Mutating a minibinder against CheX

A phenylalanine in a helix of the chemotaxis protein CheX, from Bacillaceae, stood out at the target site, ringed by side chains from the helix and strands of a 70-residue minibinder. All structures and binding effects described here were predicted by computation, and none was measured in a laboratory.

Target sequence: MSTTVSNTLEDLHGSTIESIKQVLPIPHENITAPELRSELTCQFGVLVGITGSINGKVLYKSDVDFFSSVGELMFGMELEGDMLKSFAGELGNMISGGLCTNVFSKGMTIDITAPTIMEGNMSLSGFKEAIEIVMIFQGGKKLEIGLMID

Starting binder: DLFRNLSRRQRRFVRFLRRLYGRRGATIELEALDDGLVLRVRPNPDDSVDIVFVFDFDDGVRFLARRRRR

A model of the two together, with the target as the first chain:
């Protein structure tokens, strides 16, 4: 069992956080230290696959109100139901696209898969290594990020 | 022919926007720049607000601004 985060996962961590700062229209107030995980749980979120120099997955999870709030800031309307889920997917796509760009400067070439909406009481395991980070934004809103290497 | 320059992911985002604004009479315009495309959305014909996205030629999408034009 590893007690430290690999260099690869550290690079993914930094690149993902930077992309989130660039994409989301809300300033962050705090970012937790990464915590190693053997299992990730999710009730609502977006899963994006990573392929290339690294094979893995990124999970962006939060409550429905977080995604609705971001959508309202970006599009001027409250999103619900299927449109909210579609937006969550597009948000994951934007963030993960930025991740690809950011890791390229570190010598890694990756591509991303189409986003999958995760909803219900779900558990993810089977990866070689994973970390979880929480970003806290203005107004107490949170985004939880799971980075997984297969 | 500007649509021809969009990646699959960029076209997916345009389809999302059309679904989002389709019942409101919104206009969506593409404008070419030297190193990308600008997508400008007017969500409501009577509204003075534009929403602007930048599409990079390499498959990027960035939210640029929600602008009031008054």
């Amino acid at each position: 069992m590893s007690t430290t985060v690999s260099n690869t996962l550290e690079d993914l961590h930094g690149s993902t956080i930077e992309s989130i700062k660039q994409v989301l229209p809300i300033p962050h107030e705090n970012i937790t230290a990464p915590e190693l995980r053997s299992e990730l749980t999710c009730q609502f979120g977006v899963l994006v696959g990573i392929t290339g120099s690294i094979n893995g997955k990124v999970l962006y999870k939060s409550d429905v109100d977080f995604f609705s709030s971001v959508g309202e800031l970006m599009f001027g309307m409250e999103l619900e139901g299927d449109m909210l889920k579609s937006f969550a997917g597009e948000l994951g796509n934007m963030i993960s696209g930025g991740l690809c760009t950011n890791v390229f400067s570190k010598g890694m070439t990756i591509d991303i898969t189409a986003p999958t909406i995760m909803e219900g009481n779900m558990s993810l395991s089977g990866f070689k290594e994973a970390i979880e980070i929480v970003m806290i934004f203005q107004g107490g809103k949170k985004l939880e990020i799971g980075l997984m290497i297969d | 022919d500007l649509f021809r320059n969009l990646s699959r992911r960029q076209r997916r985002f345009v389809r999302f926007l059309r679904r989002l604004y389709g019942r409101r009479g919104a206009t969506i315009e593409l404008e070419a720049l030297d190193d990308g495309l600008v997508l400008r959305v007017r969500p409501n014909p009577d509204d003075s607000v534009d929403i602007v996205f930048v599409f990079d030629f390499d498959d990027g999408v960035r939210f640029l601004a929600r602008r009031r034009r008054r």

That phenylalanine was target F75. The binder's first helix met it with F13, F16, L17, L20 and Y21, and the third strand with I51 and F53. Binder R9 and R12 formed salt bridges with target D111 and E90, respectively, while binder V61 and F63, on the fourth strand, touched target M94 and M74.

Trial 1. F16V shortened a binder helix residue whose ring had lain against target F75, M83, S86, F87 and E90. Predicted binding was weaker than for the starting design. The variant could not be placed reliably on the target, possibly because valine was too small to cover that surface, and the mutation was dropped.

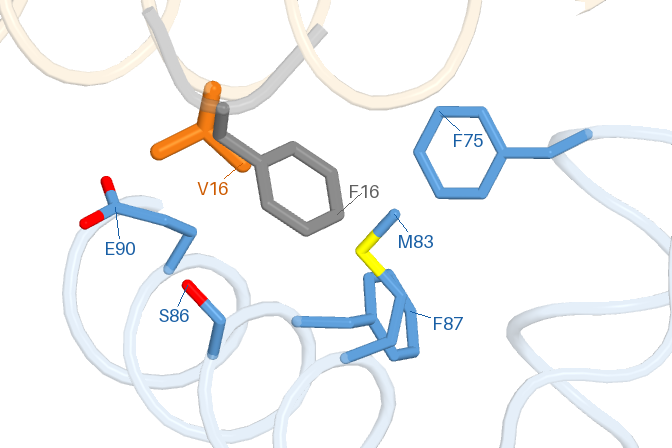
F16V is shown with the old side chain in gray, the new one in orange, and target F75, M83, S86, F87 and E90 in blue. In every panel, a dashed line is a polar contact in that particular model; only those that persist from model to model count as bonds in the text.

Trial 2. D47G removed an acidic side chain from a binder loop, where it had made no steady contact with CheX. The mutation was predicted to improve binding and was kept. Glycine made no lasting contact either, but binder R66 now reached target G76. A more flexible loop or the loss of a charge may have helped indirectly.

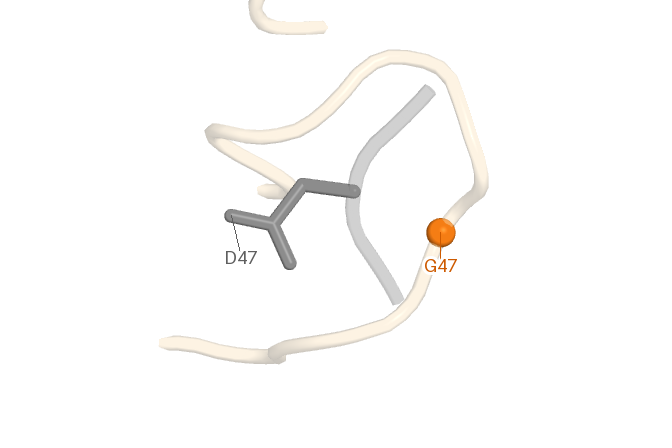
D47G is shown with no target residue near enough to be drawn.

Trial 3. F16I+Y21N replaced two aromatic residues of the binder helix. F16 had covered target F75, M83, S86, F87 and E90, while Y21 had touched target F75 and M77 and hydrogen-bonded to the F75 backbone. The pair was predicted to bind far more weakly than the best design so far. No dependable pose emerged. Losing both rings probably removed too much nonpolar surface, though their separate shares could not be judged.

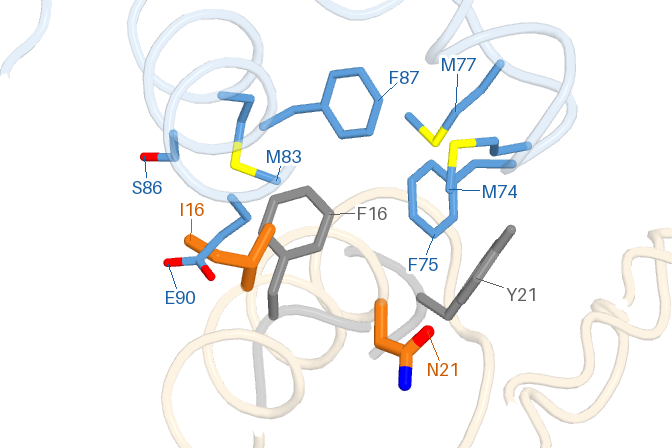
F16I+Y21N is shown beside target M74, F75, M77, M83, S86, F87 and E90.

Trial 4. G60R put a long side chain on the binder's fourth strand, where glycine had had no regular target partner. Predicted binding was stronger, and the mutation was carried forward. The arginine hydrogen-bonded to target Q22 and lay along target G97, G98 and T101, probably filling the shallow surface that glycines leave on a helix. Binder F53 also gained target M94, while binder Y21 lost both its hydrogen bond and its packing with target F75, and binder R24 left target M77.

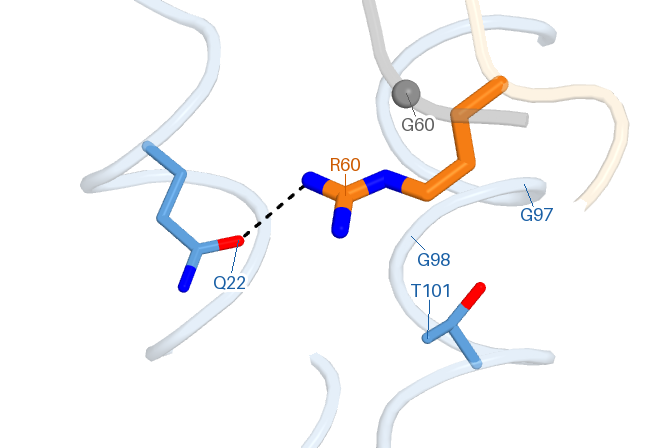
G60R is shown with target Q22, G97, G98 and T101.

Trial 5. R9K changed the binder helix residue that had paired with target D111 and leaned on target I112. This was predicted to be very harmful, and the complex had no reliable arrangement. Lysine kept the positive charge, so the site seemed to depend on arginine's longer reach or its flat guanidinium group, which can engage both oxygens of a carboxylate.

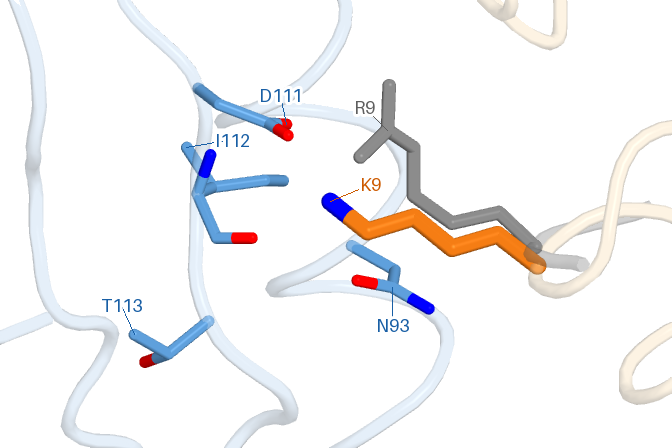
R9K is laid onto the earlier design's pose, near target N93, D111, I112 and T113.

Trial 6. F13Y+L20V altered two binder helix positions, F13 having touched target E90 and M94, and L20 target F75, M77 and M83. The variant was predicted to bind much worse. Its position on CheX was too uncertain to assign contacts. A buried hydroxyl at 13 or a gap left by valine at 20 could have been responsible, but neither mutation was tested alone.

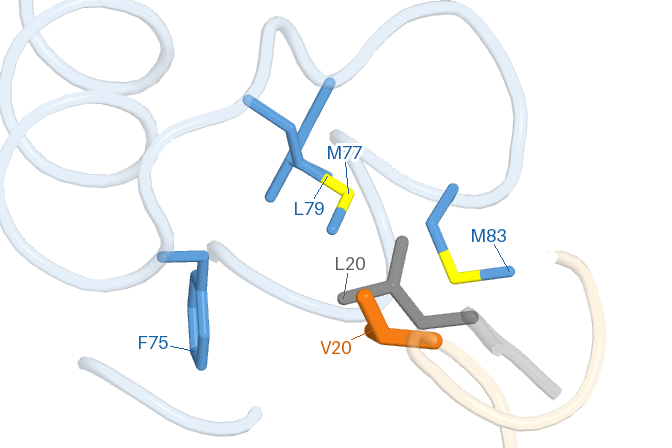
L20V is shown with target F75, M77, L79 and M83.

Trial 7. F63H exchanged the ring on the binder's fourth strand that had rested against target P25 and M74. Predicted binding was much weaker, with no trustworthy pose. The smaller, more polar histidine was probably a poor partner for proline and methionine, which both pack well against nonpolar rings.

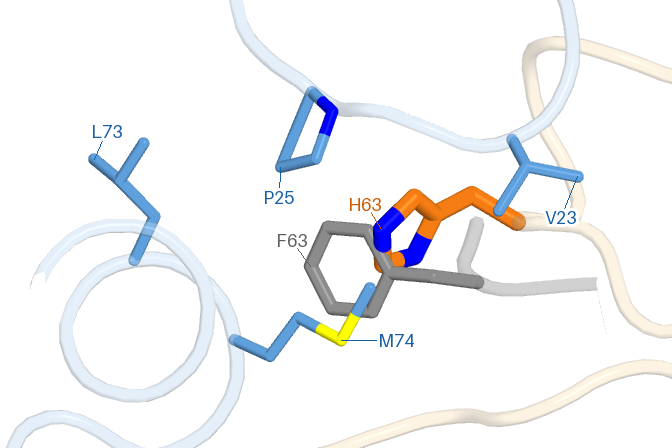
F63H is laid onto the earlier design's pose, near target V23, P25, L73 and M74.

Trial 8. R60Q removed the charge from the binder strand residue that had bonded to target Q22 and covered target G97, G98 and T101. Predicted binding was essentially unchanged, and arginine stayed. Glutamine still lay over both glycines and hydrogen-bonded to T101 instead, while binder F53 lost target M94. Covering this patch with a long polar side chain appeared to matter more than the charge.

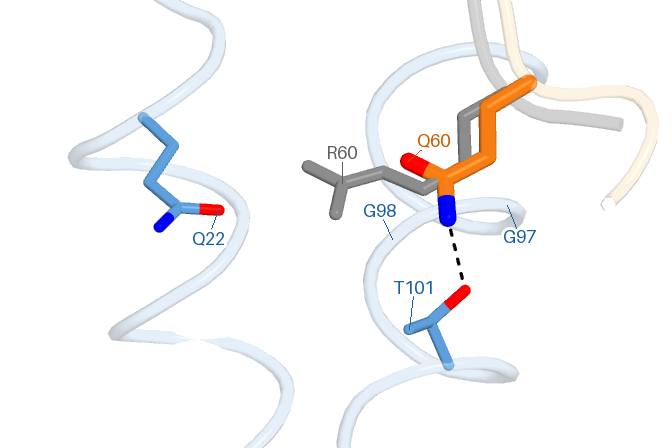
R60Q is shown with target Q22, G97, G98 and T101.

Trial 9. F16H placed an imidazole in the binder helix, where phenylalanine had met target F75, M83, S86, F87 and E90. The mutation was predicted to impair binding severely. No convincing complex formed in the model. Together with the valine result, this suggested that the pocket needed a side chain both large and nonpolar.

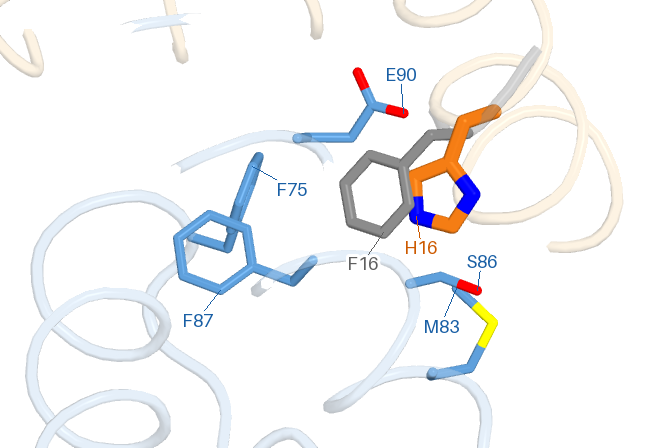
F16H is laid onto the earlier design's pose, among target F75, M83, S86, F87 and E90.

Trial 10. Y21F took the hydroxyl off a binder helix residue that by then touched only target M77. The variant was predicted to bind more tightly and became the best design so far. The new ring reached target F75 as well as M77. With the tyrosine's hydrogen bond to CheX already gone, removing the hydroxyl probably cost little and let the ring settle closer.

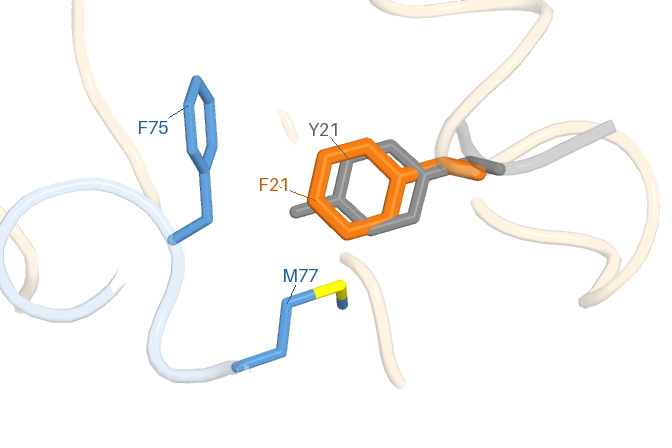
Y21F is shown with target F75 and M77.

Trial 11. I51M put a longer, unbranched side chain on the binder's third strand, where isoleucine had touched target F75. Predicted binding was far weaker. Methionine still met F75, and binder D58 gained target T101, so the contacts did not explain the result.

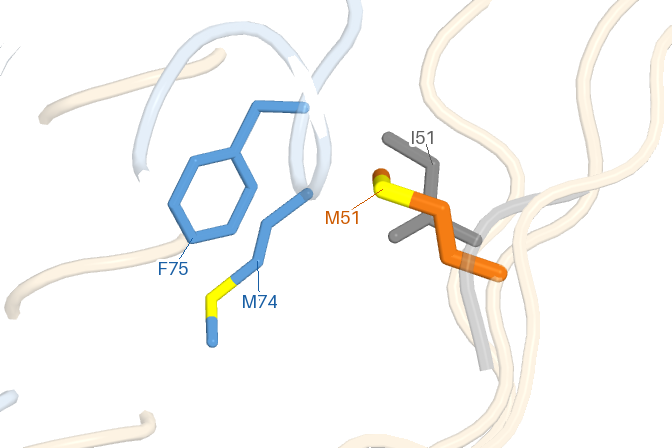
I51M is shown with target M74 and F75.

Trial 12. V61T swapped a methyl group for a hydroxyl on the binder's fourth strand, at a contact with target M94. The mutation was predicted to be harmless but brought no gain, and valine stayed. Threonine kept the M94 contact, presumably through its similar shape. Binder R8 also formed a salt bridge with target D111, binder R9 reached target N93, and binder F53 met target M74.

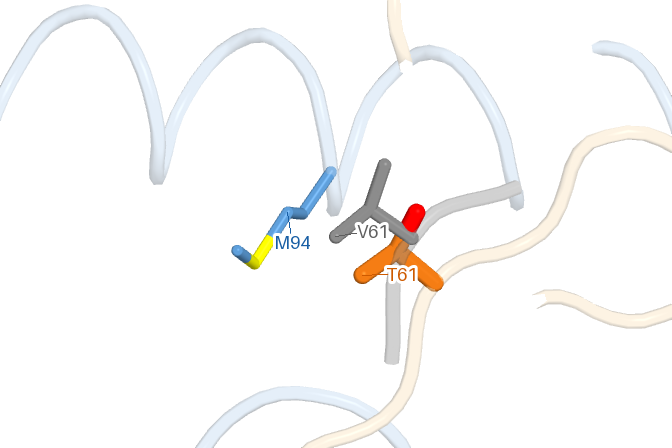
V61T is shown with target M94.

Trial 13. F21M+I51V changed a binder helix residue that had touched target F75 and M77, and a strand residue that had touched F75. Together they were predicted to impair binding greatly. Binder M21 held no steady contact, whereas V51 reached target M74 and F75. Binder R66 shifted from target G76 to M74, and binder L20 lost target L79. The missing ring at 21 was a plausible cause, but the trial did not isolate it.

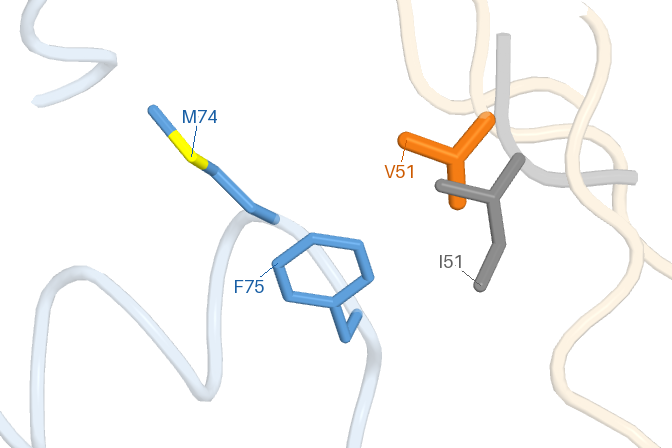
I51V is shown with target M74 and F75.

Trial 14. F63Y added a hydroxyl to the binder strand ring lying against target P25 and M74. The design was predicted to bind worse. Tyrosine nevertheless kept both contacts and added a hydrogen bond to the backbone of target L73. As with histidine, polarity seemed unwelcome here, perhaps because shedding water cost more than the new bond returned.

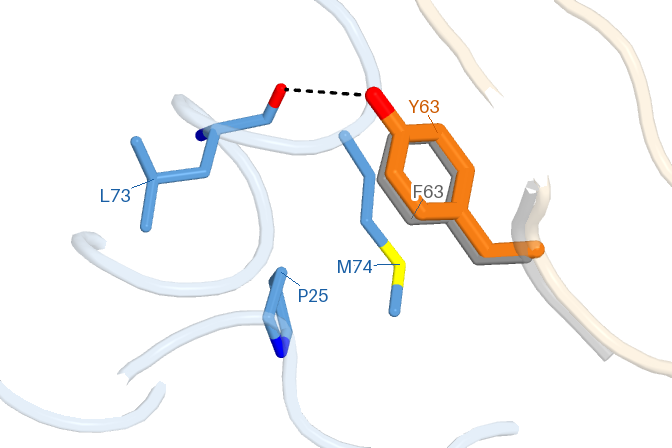
F63Y is shown with target P25, L73 and M74.

Trial 15. L17V+R62L shortened a binder helix residue that had touched target F75 and replaced a fourth-strand arginine with no steady target partner. The combination was predicted to be helpful, and both mutations were kept. Binder V17 only grazed F75, L62 brushed target V23 and M94, and binder F13 lost M94. These faint contacts explained little. Leucine may have suited the nonpolar surroundings better than arginine, but neither mutation could be credited alone.

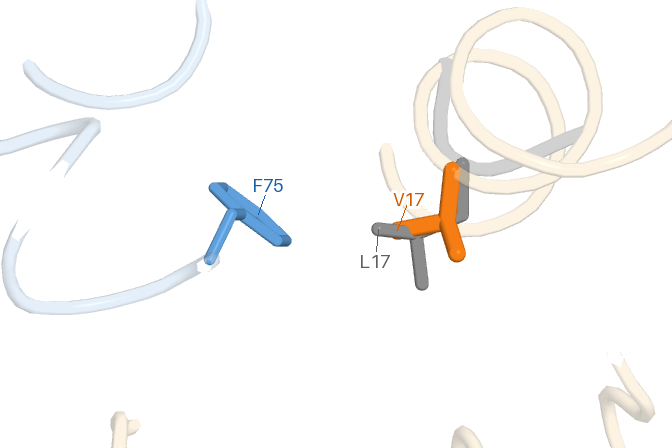
L17V is shown with target F75.

Trial 16. V61T was tried again at the binder strand's contact with target M94, now with binder V17 and L62 in place. Predicted binding was much weaker. Threonine merely skimmed target G97 and T101, binder F63 lost target P25 and M74, and binder R66 lost a hydrogen bond to the target L73 backbone. Binder F13 and L62 gained target F75 and M94, respectively. The strand had apparently shifted, suggesting that tolerance for threonine depended on the surrounding sequence.

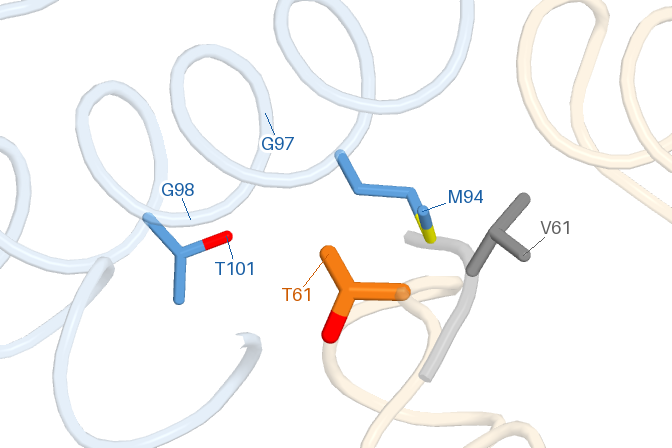
V61T is shown with target M94, G97, G98 and T101.

Trial 17. V41I enlarged a residue on the binder's second strand that had made no consistent contact with CheX. Predicted binding stayed about the same, and valine was retained. Isoleucine just reached target F75, binder F53 gained target M74 and M94, and binder D58 met target T101. The position was probably too peripheral for one more carbon to matter.

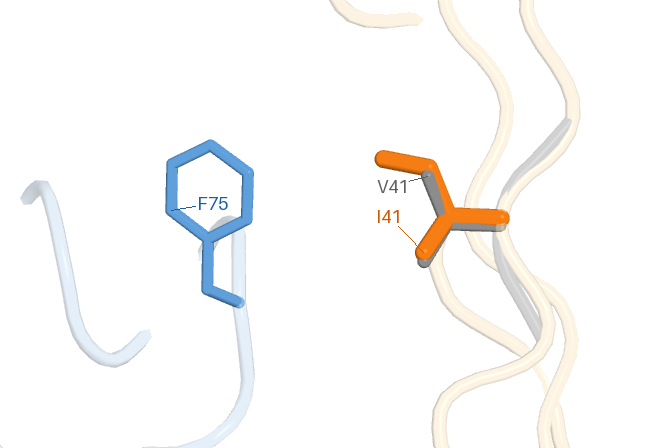
V41I is shown with target F75.

Trial 18. R12E reversed the charge of a binder helix residue that had lain against target E90 and P115, forming a salt bridge with E90. The variant was predicted to bind far worse. The glutamate kept no steady contact, and binder L20 lost target M77 and L79. Repulsion from E90 probably disturbed the seating of the helix.

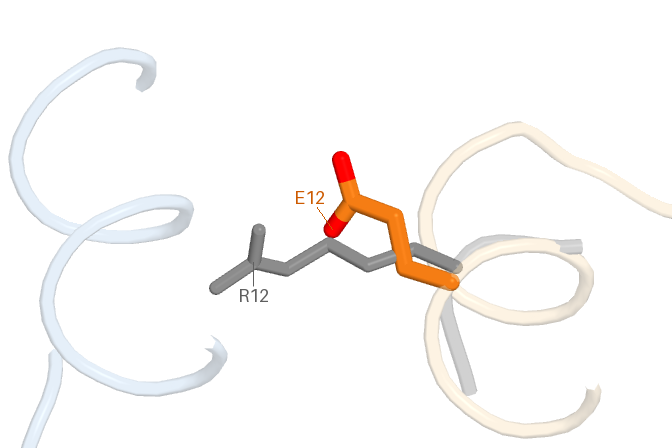
R12E is shown with the old binder laid onto the new pose and no target residue close enough to be drawn.

The best design overall came from trial 15 and carried L17V+Y21F+D47G+G60R+R62L. It was predicted to bind far better than the starting design, and its interface was modelled with confidence.

Final binder: DLFRNLSRRQRRFVRFVRRLFGRRGATIELEALDDGLVLRVRPNPDGSVDIVFVFDFDDRVLFLARRRRR

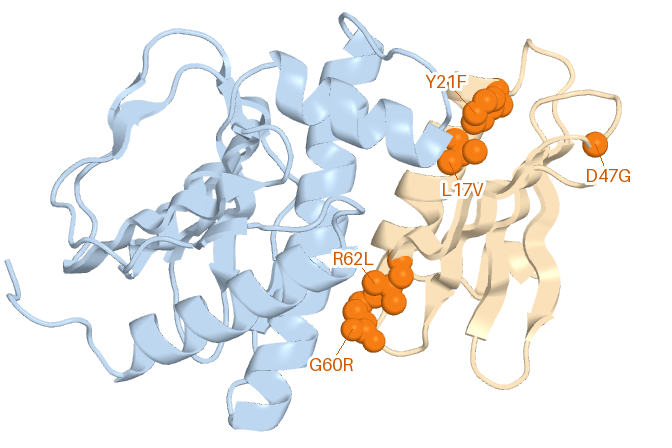
The final complex is shown with the target in pale blue, the binder in pale orange, and side chains that differ from the start as orange spheres.

The predictions favored a nonpolar collar around target F75 and the nearby methionines. In the binder, this meant phenylalanine at 16, 21 and 63 and isoleucine at 51, supported by L20 and F53, whose individual contributions were not tested. They also favored arginine at binder positions 9 and 12, facing target D111 and E90, and a long polar side chain at 60, either arginine or glutamine, over target G97, G98 and T101.

The changes to avoid in the binder, by these predictions, were a smaller or more polar residue at 16, a polar ring at 63, methionine at 51, lysine at 9 and a negative charge at 12. Valine was the safer choice at 61, where threonine was predicted to be harmless in one background and very harmful in another.